The target is a PRC-barrel domain-containing protein from Deinococcus.

Target sequence: MTPAPPRPGGLRLRVTAVLGLRLTRSVFRIGQVTGLVYDHALHRVTHLRVTLAGGEGSLAVPLSSVDFQALNRDELRLRTWPRAPQTPGDGLPLDGLMVKADEGDGVAFVHDAWFEPGSGDITSYELGALPRRASRTGTVSVPAQVLECRDGHLFAPRLLIARLTAVLAGGLGAPALP

Starting minibinder sequence: MTDKELERKFRRFLRENGADDLSPARRVALVFRLAKEQNLSDDEFEHLFERALDGRFALEEEQ

Modelled complex:
């Protein structure tokens, strides 16, 4: 199952399509999306990391405060004021996360992911053999549920290791995995 | 509310949250919180947002 089915009225977004968008309220620009904050154990995006106008730091804005239904290509709009101060800024970027084997070094790197902005649920990861910045080869799409998150790292089960490694080393881009 | 009342409320929030060492990001987070609690208009939010980035009204009343 490559993508999860969308929820009713659902929208799926690639993480890289959200990076770089401006966050606004009415005509006022709050900042620019420079990252996402993750709960890796749940395969979920929780916040947008927004670098404030003027470059004086960043703020984590929960997805629930953002109107993704009115998305245009350069802009996201703040729908409601967040209820609480945005304290967690600790998420690592999803780009560059290593997928590891249980007992070995990394077998793949995350290049991108697809998520549902209403829930934050990540439905799939796009994996490459090298970090995105070092690689021009294709990726393989893996449903998020087949990876396990432990200690801030993603792990591929043994069943997938040989197939994932072969697909990525072959550069075929066509997943043969579950 | 007036700009004076708005700034007075925000300065109280800053004091209640340890304003002396707040970064611009922390001050802006408090502007969002105040906007929610006081149901601020977009113009009121914009006013406080710009002041929170600069820190100017914190200099007039705070330490």
């Amino acid at each position: 199952m490559t993508p999860a089915p969308p929820r009713p009225g659902g929208l799926r977004l690639r993480v890289t399509a959200v990076l770089g968008l401006r966050l606004t309220r009415s005509v006022f620009r709050i900042g620019q999306v420079t990252g996402l904050v993750y709960d890796h154990a749940l395969h979920r995006v929780t916040h947008l990391r927004v670098t404030l106008a003027g470059g004086e730091g960043s703020l984590a804005v929960p997805l629930s405060s953002v109107d993704f239904q009115a998305l245009n290509r350069d802009e996201l709009r703040l729908r409601t004021w967040p209820r609480a101060p945005q304290t967690p800024g600790d998420g690592l970027p999803l780009d560059g996360l290593m997928v590891k084997a249980d007992e070995g070094d990394g077998v793949a790197f995350v290049h991108d992911a697809w998520f549902e902005p209403g829930s934050g649920d990540i439905t799939s990861y796009e994996l490459g053999a090298l970090p995105r910045r070092a690689s021009r080869t294709g990726t393989v799409s893996v449903p998020a549920q087949v990876l396990e998150c432990r200690d801030g790292h993603l792990f591929a089960p043994r069943l997938l290791i040989a197939r994932l490694t072969a697909v990525l080393a072959g550069g075929l881009g066509a997943p043969a995995l579950p | 509310m007036t700009d004076k009342e708005l700034e007075r409320k925000f300065r109280r929030f800053l004091r209640e949250n340890g304003a002396d060492d707040l970064s611009p990001a922390r001050r802006v987070a408090l502007v969002f919180r105040l906007a929610k609690e006081q149901n601020l208009s977009d113009d009121e939010f914009e006013h406080l947002f710009e002041r929170a980035l600069d820190g100017r009204f914190a200099l007039e009343e705070e330490q």

All structures and changes in binding described here come from prediction, not measurement.

The swap p.Phe32Ala is predicted to impair binding. In the starting design, Phe32 on the binder's second helix rests against the target's Ile30, Leu59, Leu78, Trp81 and Pro82. With alanine there, the complex cannot be modelled reliably, probably because a methyl group leaves most of this hydrophobic patch uncovered. The starting design remains the parent sequence, the best so far and the base for further swaps.

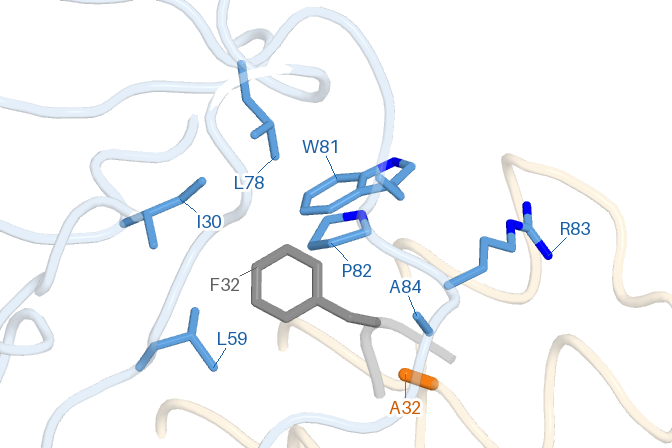
The p.Phe32Ala swap near the target's Ile30, Leu59, Leu78, Trp81 and Pro82, with the old side chain in gray, the new one in orange and target residues in blue. Only one of the repeated predictions is pictured each time, with dashes for its possible hydrogen bonds; the text follows the consensus of the predictions, so the two can differ.

At the same position, p.Phe32His ranks lower than the parent sequence, and its placement on the target is uncertain. Histidine keeps a flat ring but is smaller and more polar than phenylalanine. Taken with alanine, this suggests that the patch needs both bulk and hydrophobicity. Phe32 stays.

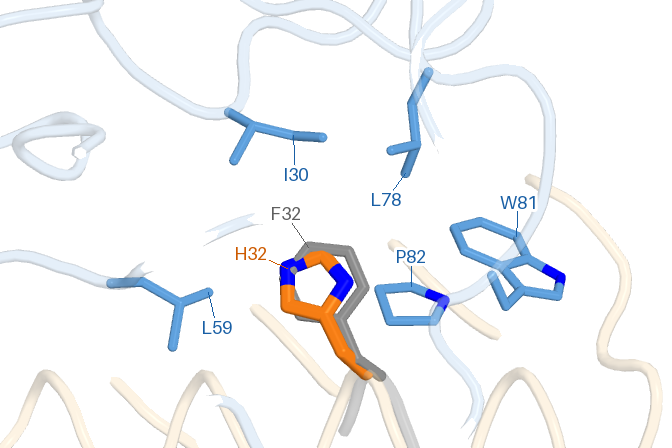
The p.Phe32His variant laid onto the parent's pose, with the target's Ile30, Leu59, Leu78, Trp81 and Pro82.

The variant p.Glu46Trp gives a predicted gain. On the binder's third helix, both the old glutamate and the new tryptophan lie against the target's Phe28, which may prefer an uncharged neighbor. Elsewhere, the binder's Ala25 picks up the target's Gly57 and its Phe32 reaches Pro85, while its Phe49 loses Leu52. This variant becomes the parent sequence.

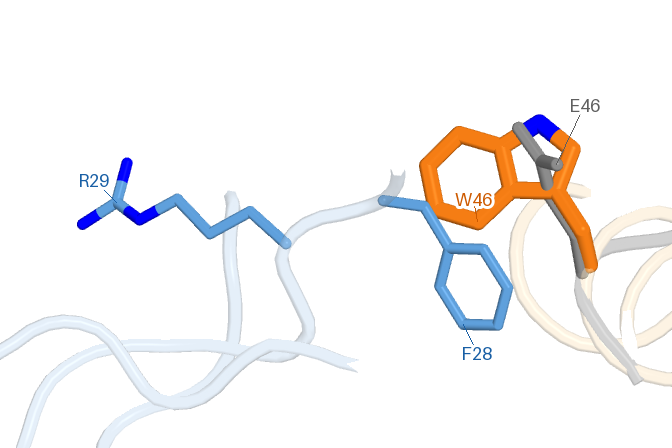
The p.Glu46Trp swap beside the target's Phe28 and Arg29.

Together, p.Pro24Arg/p.Phe45Val are predicted to be damaging. On the second helix, proline touches the target's Glu56, and arginine adds a salt bridge to it. On the third, valine keeps phenylalanine's contact with the target's Trp81. The binder's Asp42 gains a hydrogen bond to Trp81 and its Phe49 regains Leu52, but its Ala35 and Lys36 come away from Trp81 and its Phe32 from Ile30. The lost packing may outweigh the new polar contacts, though neither swap can be blamed individually. Both are dropped.

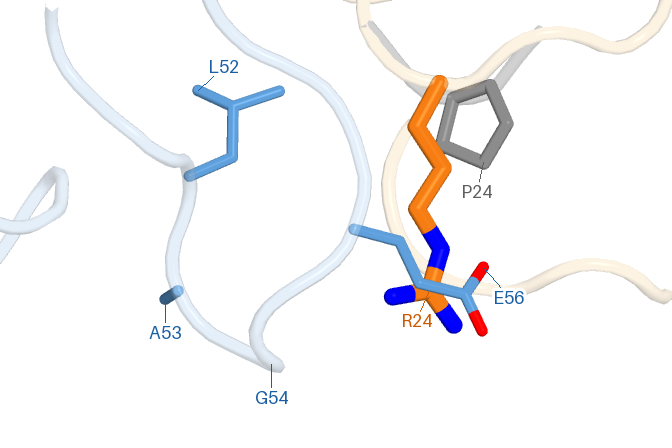
The p.Pro24Arg swap near the target's Leu52, Ala53 and Glu56.

A large predicted loss follows from p.Phe45Leu, so the parent sequence stands. Its Phe45 leans on the target's Trp81, whereas the leucine variant has no dependable bound arrangement. Leucine is also hydrophobic, so the aromatic ring's shape may be what matters. Size alone is a poor guide, since the variant carrying the smaller valine could still be placed on the target.

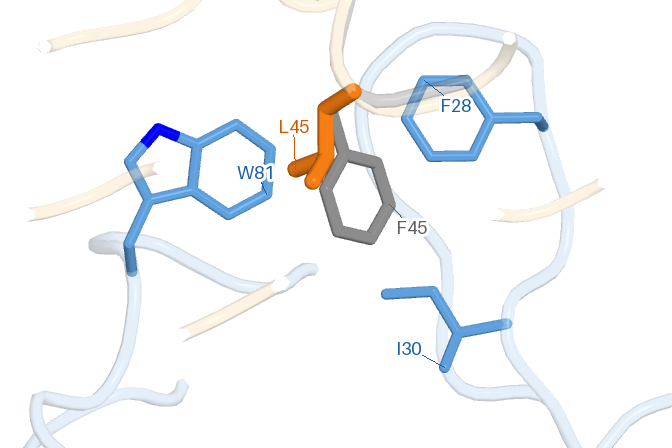
The p.Phe45Leu variant laid onto the parent's pose, with the target's Phe28, Ile30 and Trp81.

The variant p.Asp42Tyr ranks far lower and is set aside. Asp42, on the binder's third helix, contacts the target's Arg25 and Ser26 and forms a salt bridge with that arginine. Tyrosine cannot supply the negative charge, a plausible reason why the modelled complex becomes unreliable.

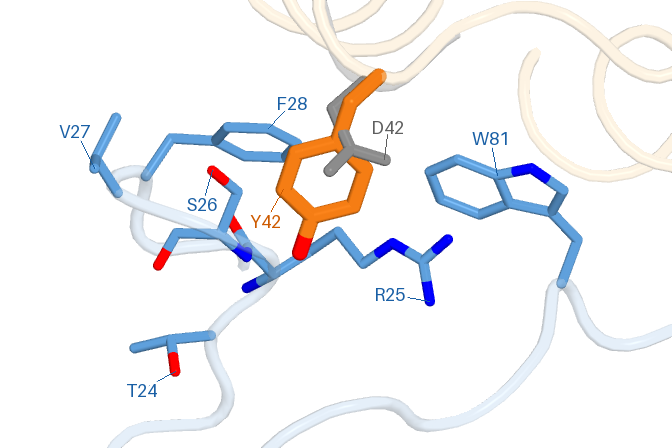
The p.Asp42Tyr variant laid onto the parent's pose, near the target's Arg25, Ser26, Phe28 and Trp81.

With p.Arg33Asp, binding is predicted to be greatly impaired. Arg33 on the binder's second helix only grazes the target's Arg83, and an acid might seem a better partner for it. Yet no trustworthy complex emerges with aspartate. The contacts do not explain this, although aspartate's poor helix-forming tendency could contribute. Arg33 is retained.

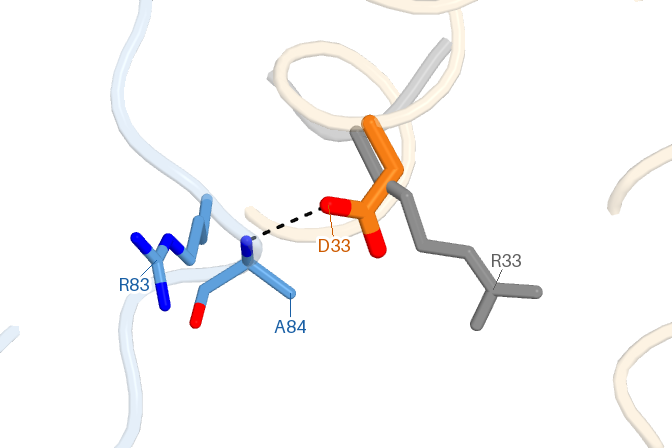
The p.Arg33Asp swap near the target's Arg83 and Ala84.

The pair p.Ala29Val/p.Phe49Tyr is predicted to be very damaging. In the parent sequence, Ala29 on the second helix lightly brushes the target's Leu59 and Pro85, and Phe49 on the third lies against its Ile30. The variant's binding mode is unresolved. Valine's branching can be awkward in a helix, and tyrosine brings a hydroxyl to a nonpolar contact, but the two effects cannot be separated here. Neither swap is kept.

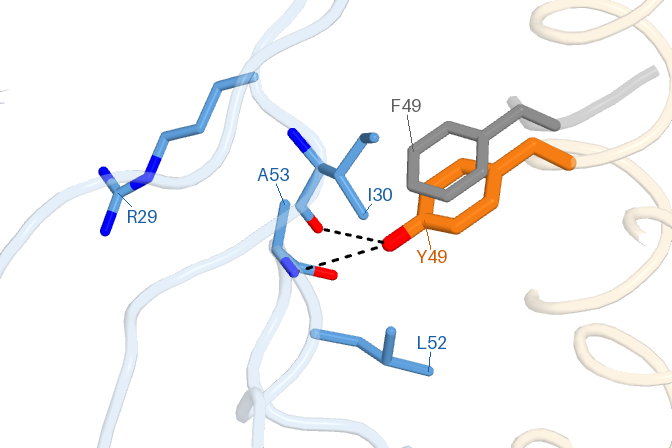
The p.Phe49Tyr swap near the target's Arg29, Ile30, Leu52 and Ala53.

The pair p.Ala29Trp/p.Lys36Arg is predicted to be highly advantageous. Where alanine hardly reached the target, tryptophan spreads across its Leu59, Ala60 and the loop from Pro82 to Pro85. Farther along the same helix, lysine touched only the target's Trp81. Arginine keeps that contact and hydrogen-bonds to the backbone of Trp81 and Pro82, while also lying against Arg83 despite their like charges.

The binder's Phe49 recovers the target's Leu52, though its Ala25 loses Gly57 and its Phe32 loses Ile30 and Pro85. Broader burial and backbone hydrogen bonding could both help, and neither swap can claim the credit alone. Both enter the parent sequence.

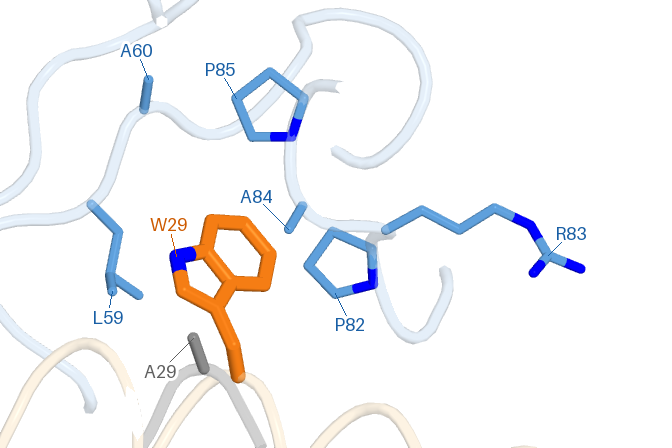
The p.Ala29Trp swap with the target's Leu59, Ala60 and Pro82 to Pro85.

On this new parent, p.Phe49Tyr alone is predicted to be tolerated, with no clear change. Phenylalanine contacts the target's Ile30 and Leu52. Tyrosine keeps Ile30 and hydrogen-bonds to its backbone but gives up Leu52, apparently an even trade. This casts suspicion on valine in the earlier p.Ala29Val/p.Phe49Tyr pair, although the parent differed then. Phe49 stays.

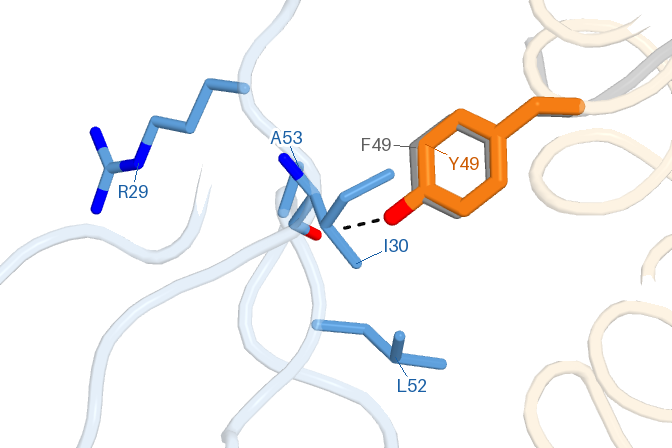
The p.Phe49Tyr swap beside the target's Ile30 and Leu52.

The variant p.Val28Arg/p.Trp29Met brings a large predicted loss and is discarded. The binder's Val28 sits against the target's Leu52 and Leu59, next to the broad contact that Trp29 makes with Leu59, Ala60 and the loop. After the swaps, the binder cannot be positioned with confidence. A charge between leucines or the loss of the wide ring could each account for this.

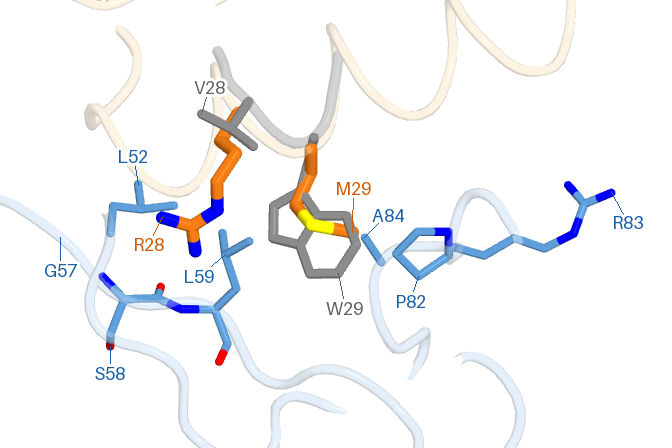
The p.Val28Arg/p.Trp29Met variant laid onto the parent's pose, with the target's Leu52, Leu59 and Pro82 to Ala84.

The swap p.Trp46Gln is predicted to improve binding. In the current parent, Trp46 touches the target's Phe28 and Arg29. Glutamine keeps only Phe28, and the binder's Phe49 now reaches that ring too. A slimmer side chain may leave Phe49 more room. Since tryptophan and glutamine each outrank their predecessor, shedding the original glutamate's charge may matter more than adding bulk. Gln46 joins the parent sequence.

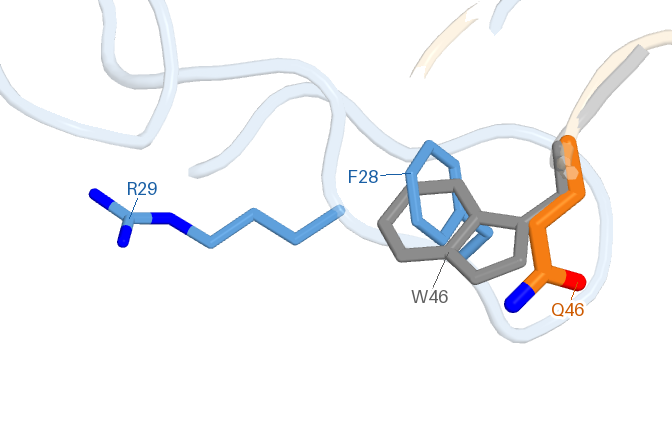
The p.Trp46Gln swap beside the target's Phe28 and Arg29.

The variant p.Arg36Trp ranks far below the parent sequence and yields no credible bound structure. The binder's Arg36 lies along the target's Trp81 and Arg83 and hydrogen-bonds to the backbone of Trp81 and Pro82. Tryptophan removes the like-charge pairing, but its rigid ring probably cannot reproduce that reach and bonding. Arg36 is kept.

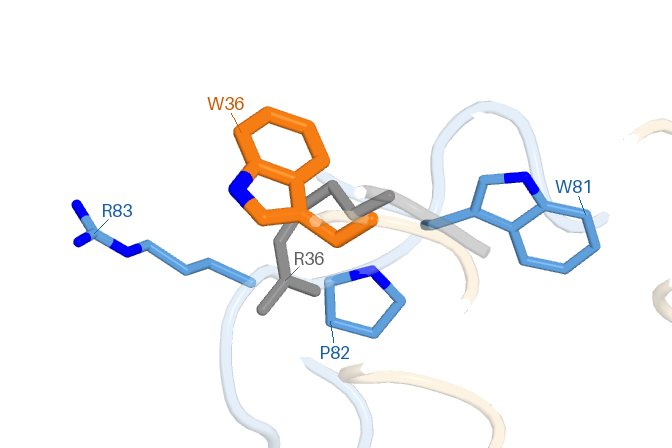
The p.Arg36Trp swap with the target's Trp81, Pro82 and Arg83.

For p.Trp29Lys/p.Asp42Ala, the result is a large predicted loss. Lysine replaces the ring covering the target's Leu59, Ala60 and Pro82 to Pro85, and alanine removes the salt bridge to its Arg25. The complex is left poorly defined. Either swap could be responsible, and the parent sequence is unchanged.

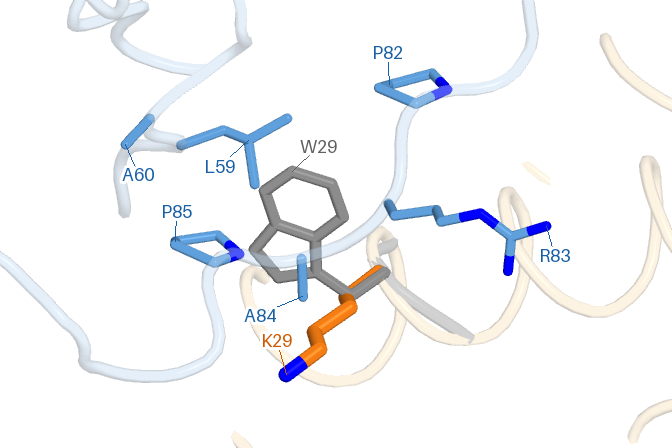
The p.Trp29Lys swap, with the variant laid onto the parent's pose near the target's Leu59, Ala60 and Pro82 to Pro85.

The swap p.Asp20Asn is predicted to be neutral. This position lies in a binder loop, where neither aspartate nor asparagine makes a lasting contact with the target, so its charge seems to matter little. The swap is not carried forward.

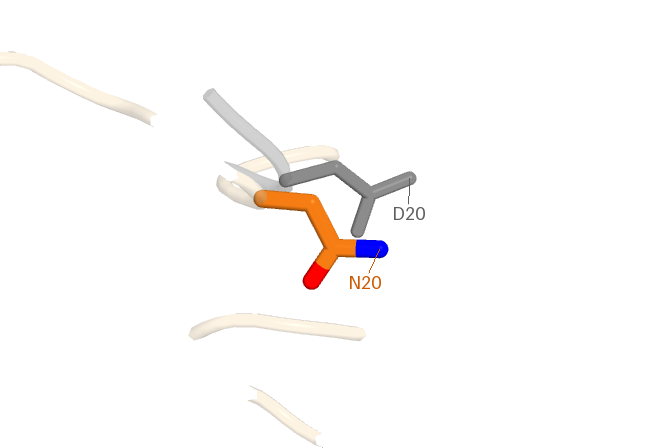
The p.Asp20Asn swap, with no target residue close enough to be drawn.

The variant p.Ala25Val ranks about level with the parent sequence. Ala25, on the binder's second helix, skims the target's Leu52, Ser58 and Leu59, whereas valine settles against Gly57. The binder's Phe45 gains the target's Arg25 and Ile30, and its Leu53 loses the target's Ala53. The contacts appear to shift without net benefit, and alanine stays.

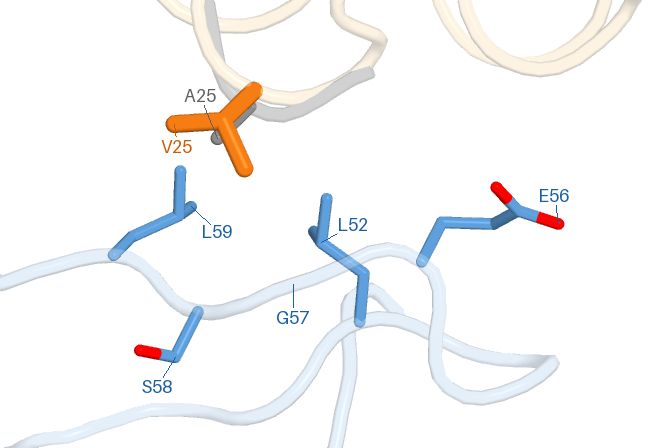
The p.Ala25Val swap near the target's Leu52 and Glu56 to Leu59.

The swap p.Ala25Leu is predicted to be tolerated, again with little change. Leucine extends beyond alanine's light touch to meet the target's Leu52, Glu56 and Gly57. The binder's Pro24 gains Glu56 and its Phe45 gains Arg25 and Ile30, but its Val28 and Phe49 lose Leu52 and its Phe32 loses Leu78. As with valine, added bulk seems only to redistribute the packing, so Ala25 remains.

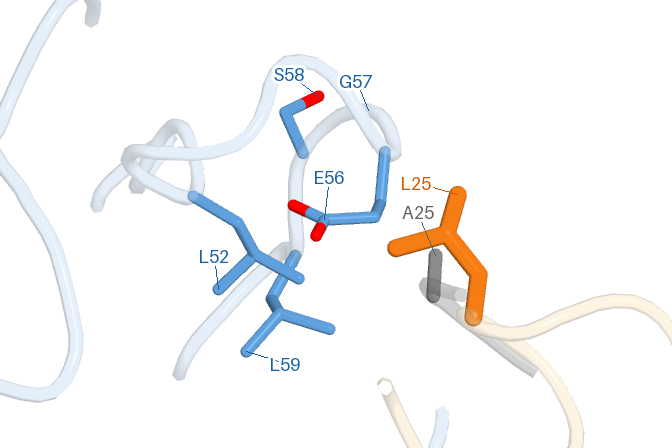
The p.Ala25Leu swap near the target's Leu52 and Glu56 to Leu59.

The variant p.Ala35Leu is predicted to impair binding severely and is not adopted. Ala35, on the binder's second helix, sits directly against the target's Trp81. With leucine no reliable complex is found, which suggests there is room for little more than a methyl group.

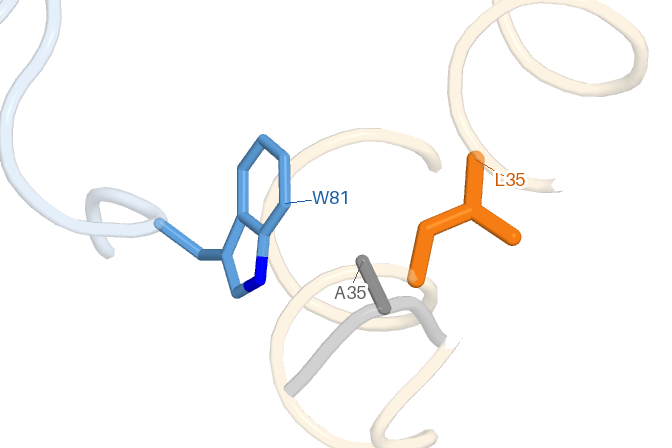
The p.Ala35Leu variant laid onto the parent's pose, beside the target's Trp81.

The best design overall carries p.Ala29Trp/p.Lys36Arg/p.Glu46Gln relative to the start. It ranks far higher than the starting design for predicted binding, and its interface is modelled with confidence.

Final sequence: MTDKELERKFRRFLRENGADDLSPARRVWLVFRLAREQNLSDDEFQHLFERALDGRFALEEEQ

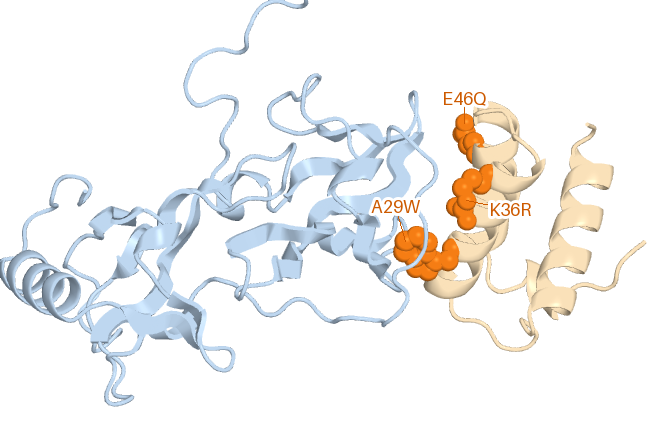
The whole final complex, with the target in pale blue, the binder in pale orange and the side chains that differ from the start as orange spheres.

Against this target, the predictions favor two helices covering a largely hydrophobic strand surface and the neighboring loop from Trp81 to Pro85. On the binder's second helix, they favor Phe32 against the target's Leu59, Leu78, Trp81 and Pro82, and a small Ala35 against Trp81. They also favor the combination of a broad Trp29 over the target's Leu59, Ala60 and loop with an Arg36 that hydrogen-bonds to the loop backbone. Nonpolar Val28 meets the target's two leucines, Leu52 and Leu59.

On the third helix, the predictions favor acidic Asp42 opposite the target's Arg25, aromatic Phe45 against its Phe28 and Trp81, and uncharged Gln46 beside Phe28. Binder position 49 takes phenylalanine or tyrosine against the target's Ile30, with Leu53 covering the target's Leu52 and Ala53 nearby.

The predictions disfavor shrinking Phe32 or making it polar, removing the ring of Phe45, enlarging Ala35, replacing Asp42 or Arg36 with a bulky aromatic, and putting aspartate at binder position 33. Giving up Trp29 also looks risky, though it was only replaced alongside other swaps. Extra bulk at binder position 25 and removing the charge at position 20 offer no predicted advantage.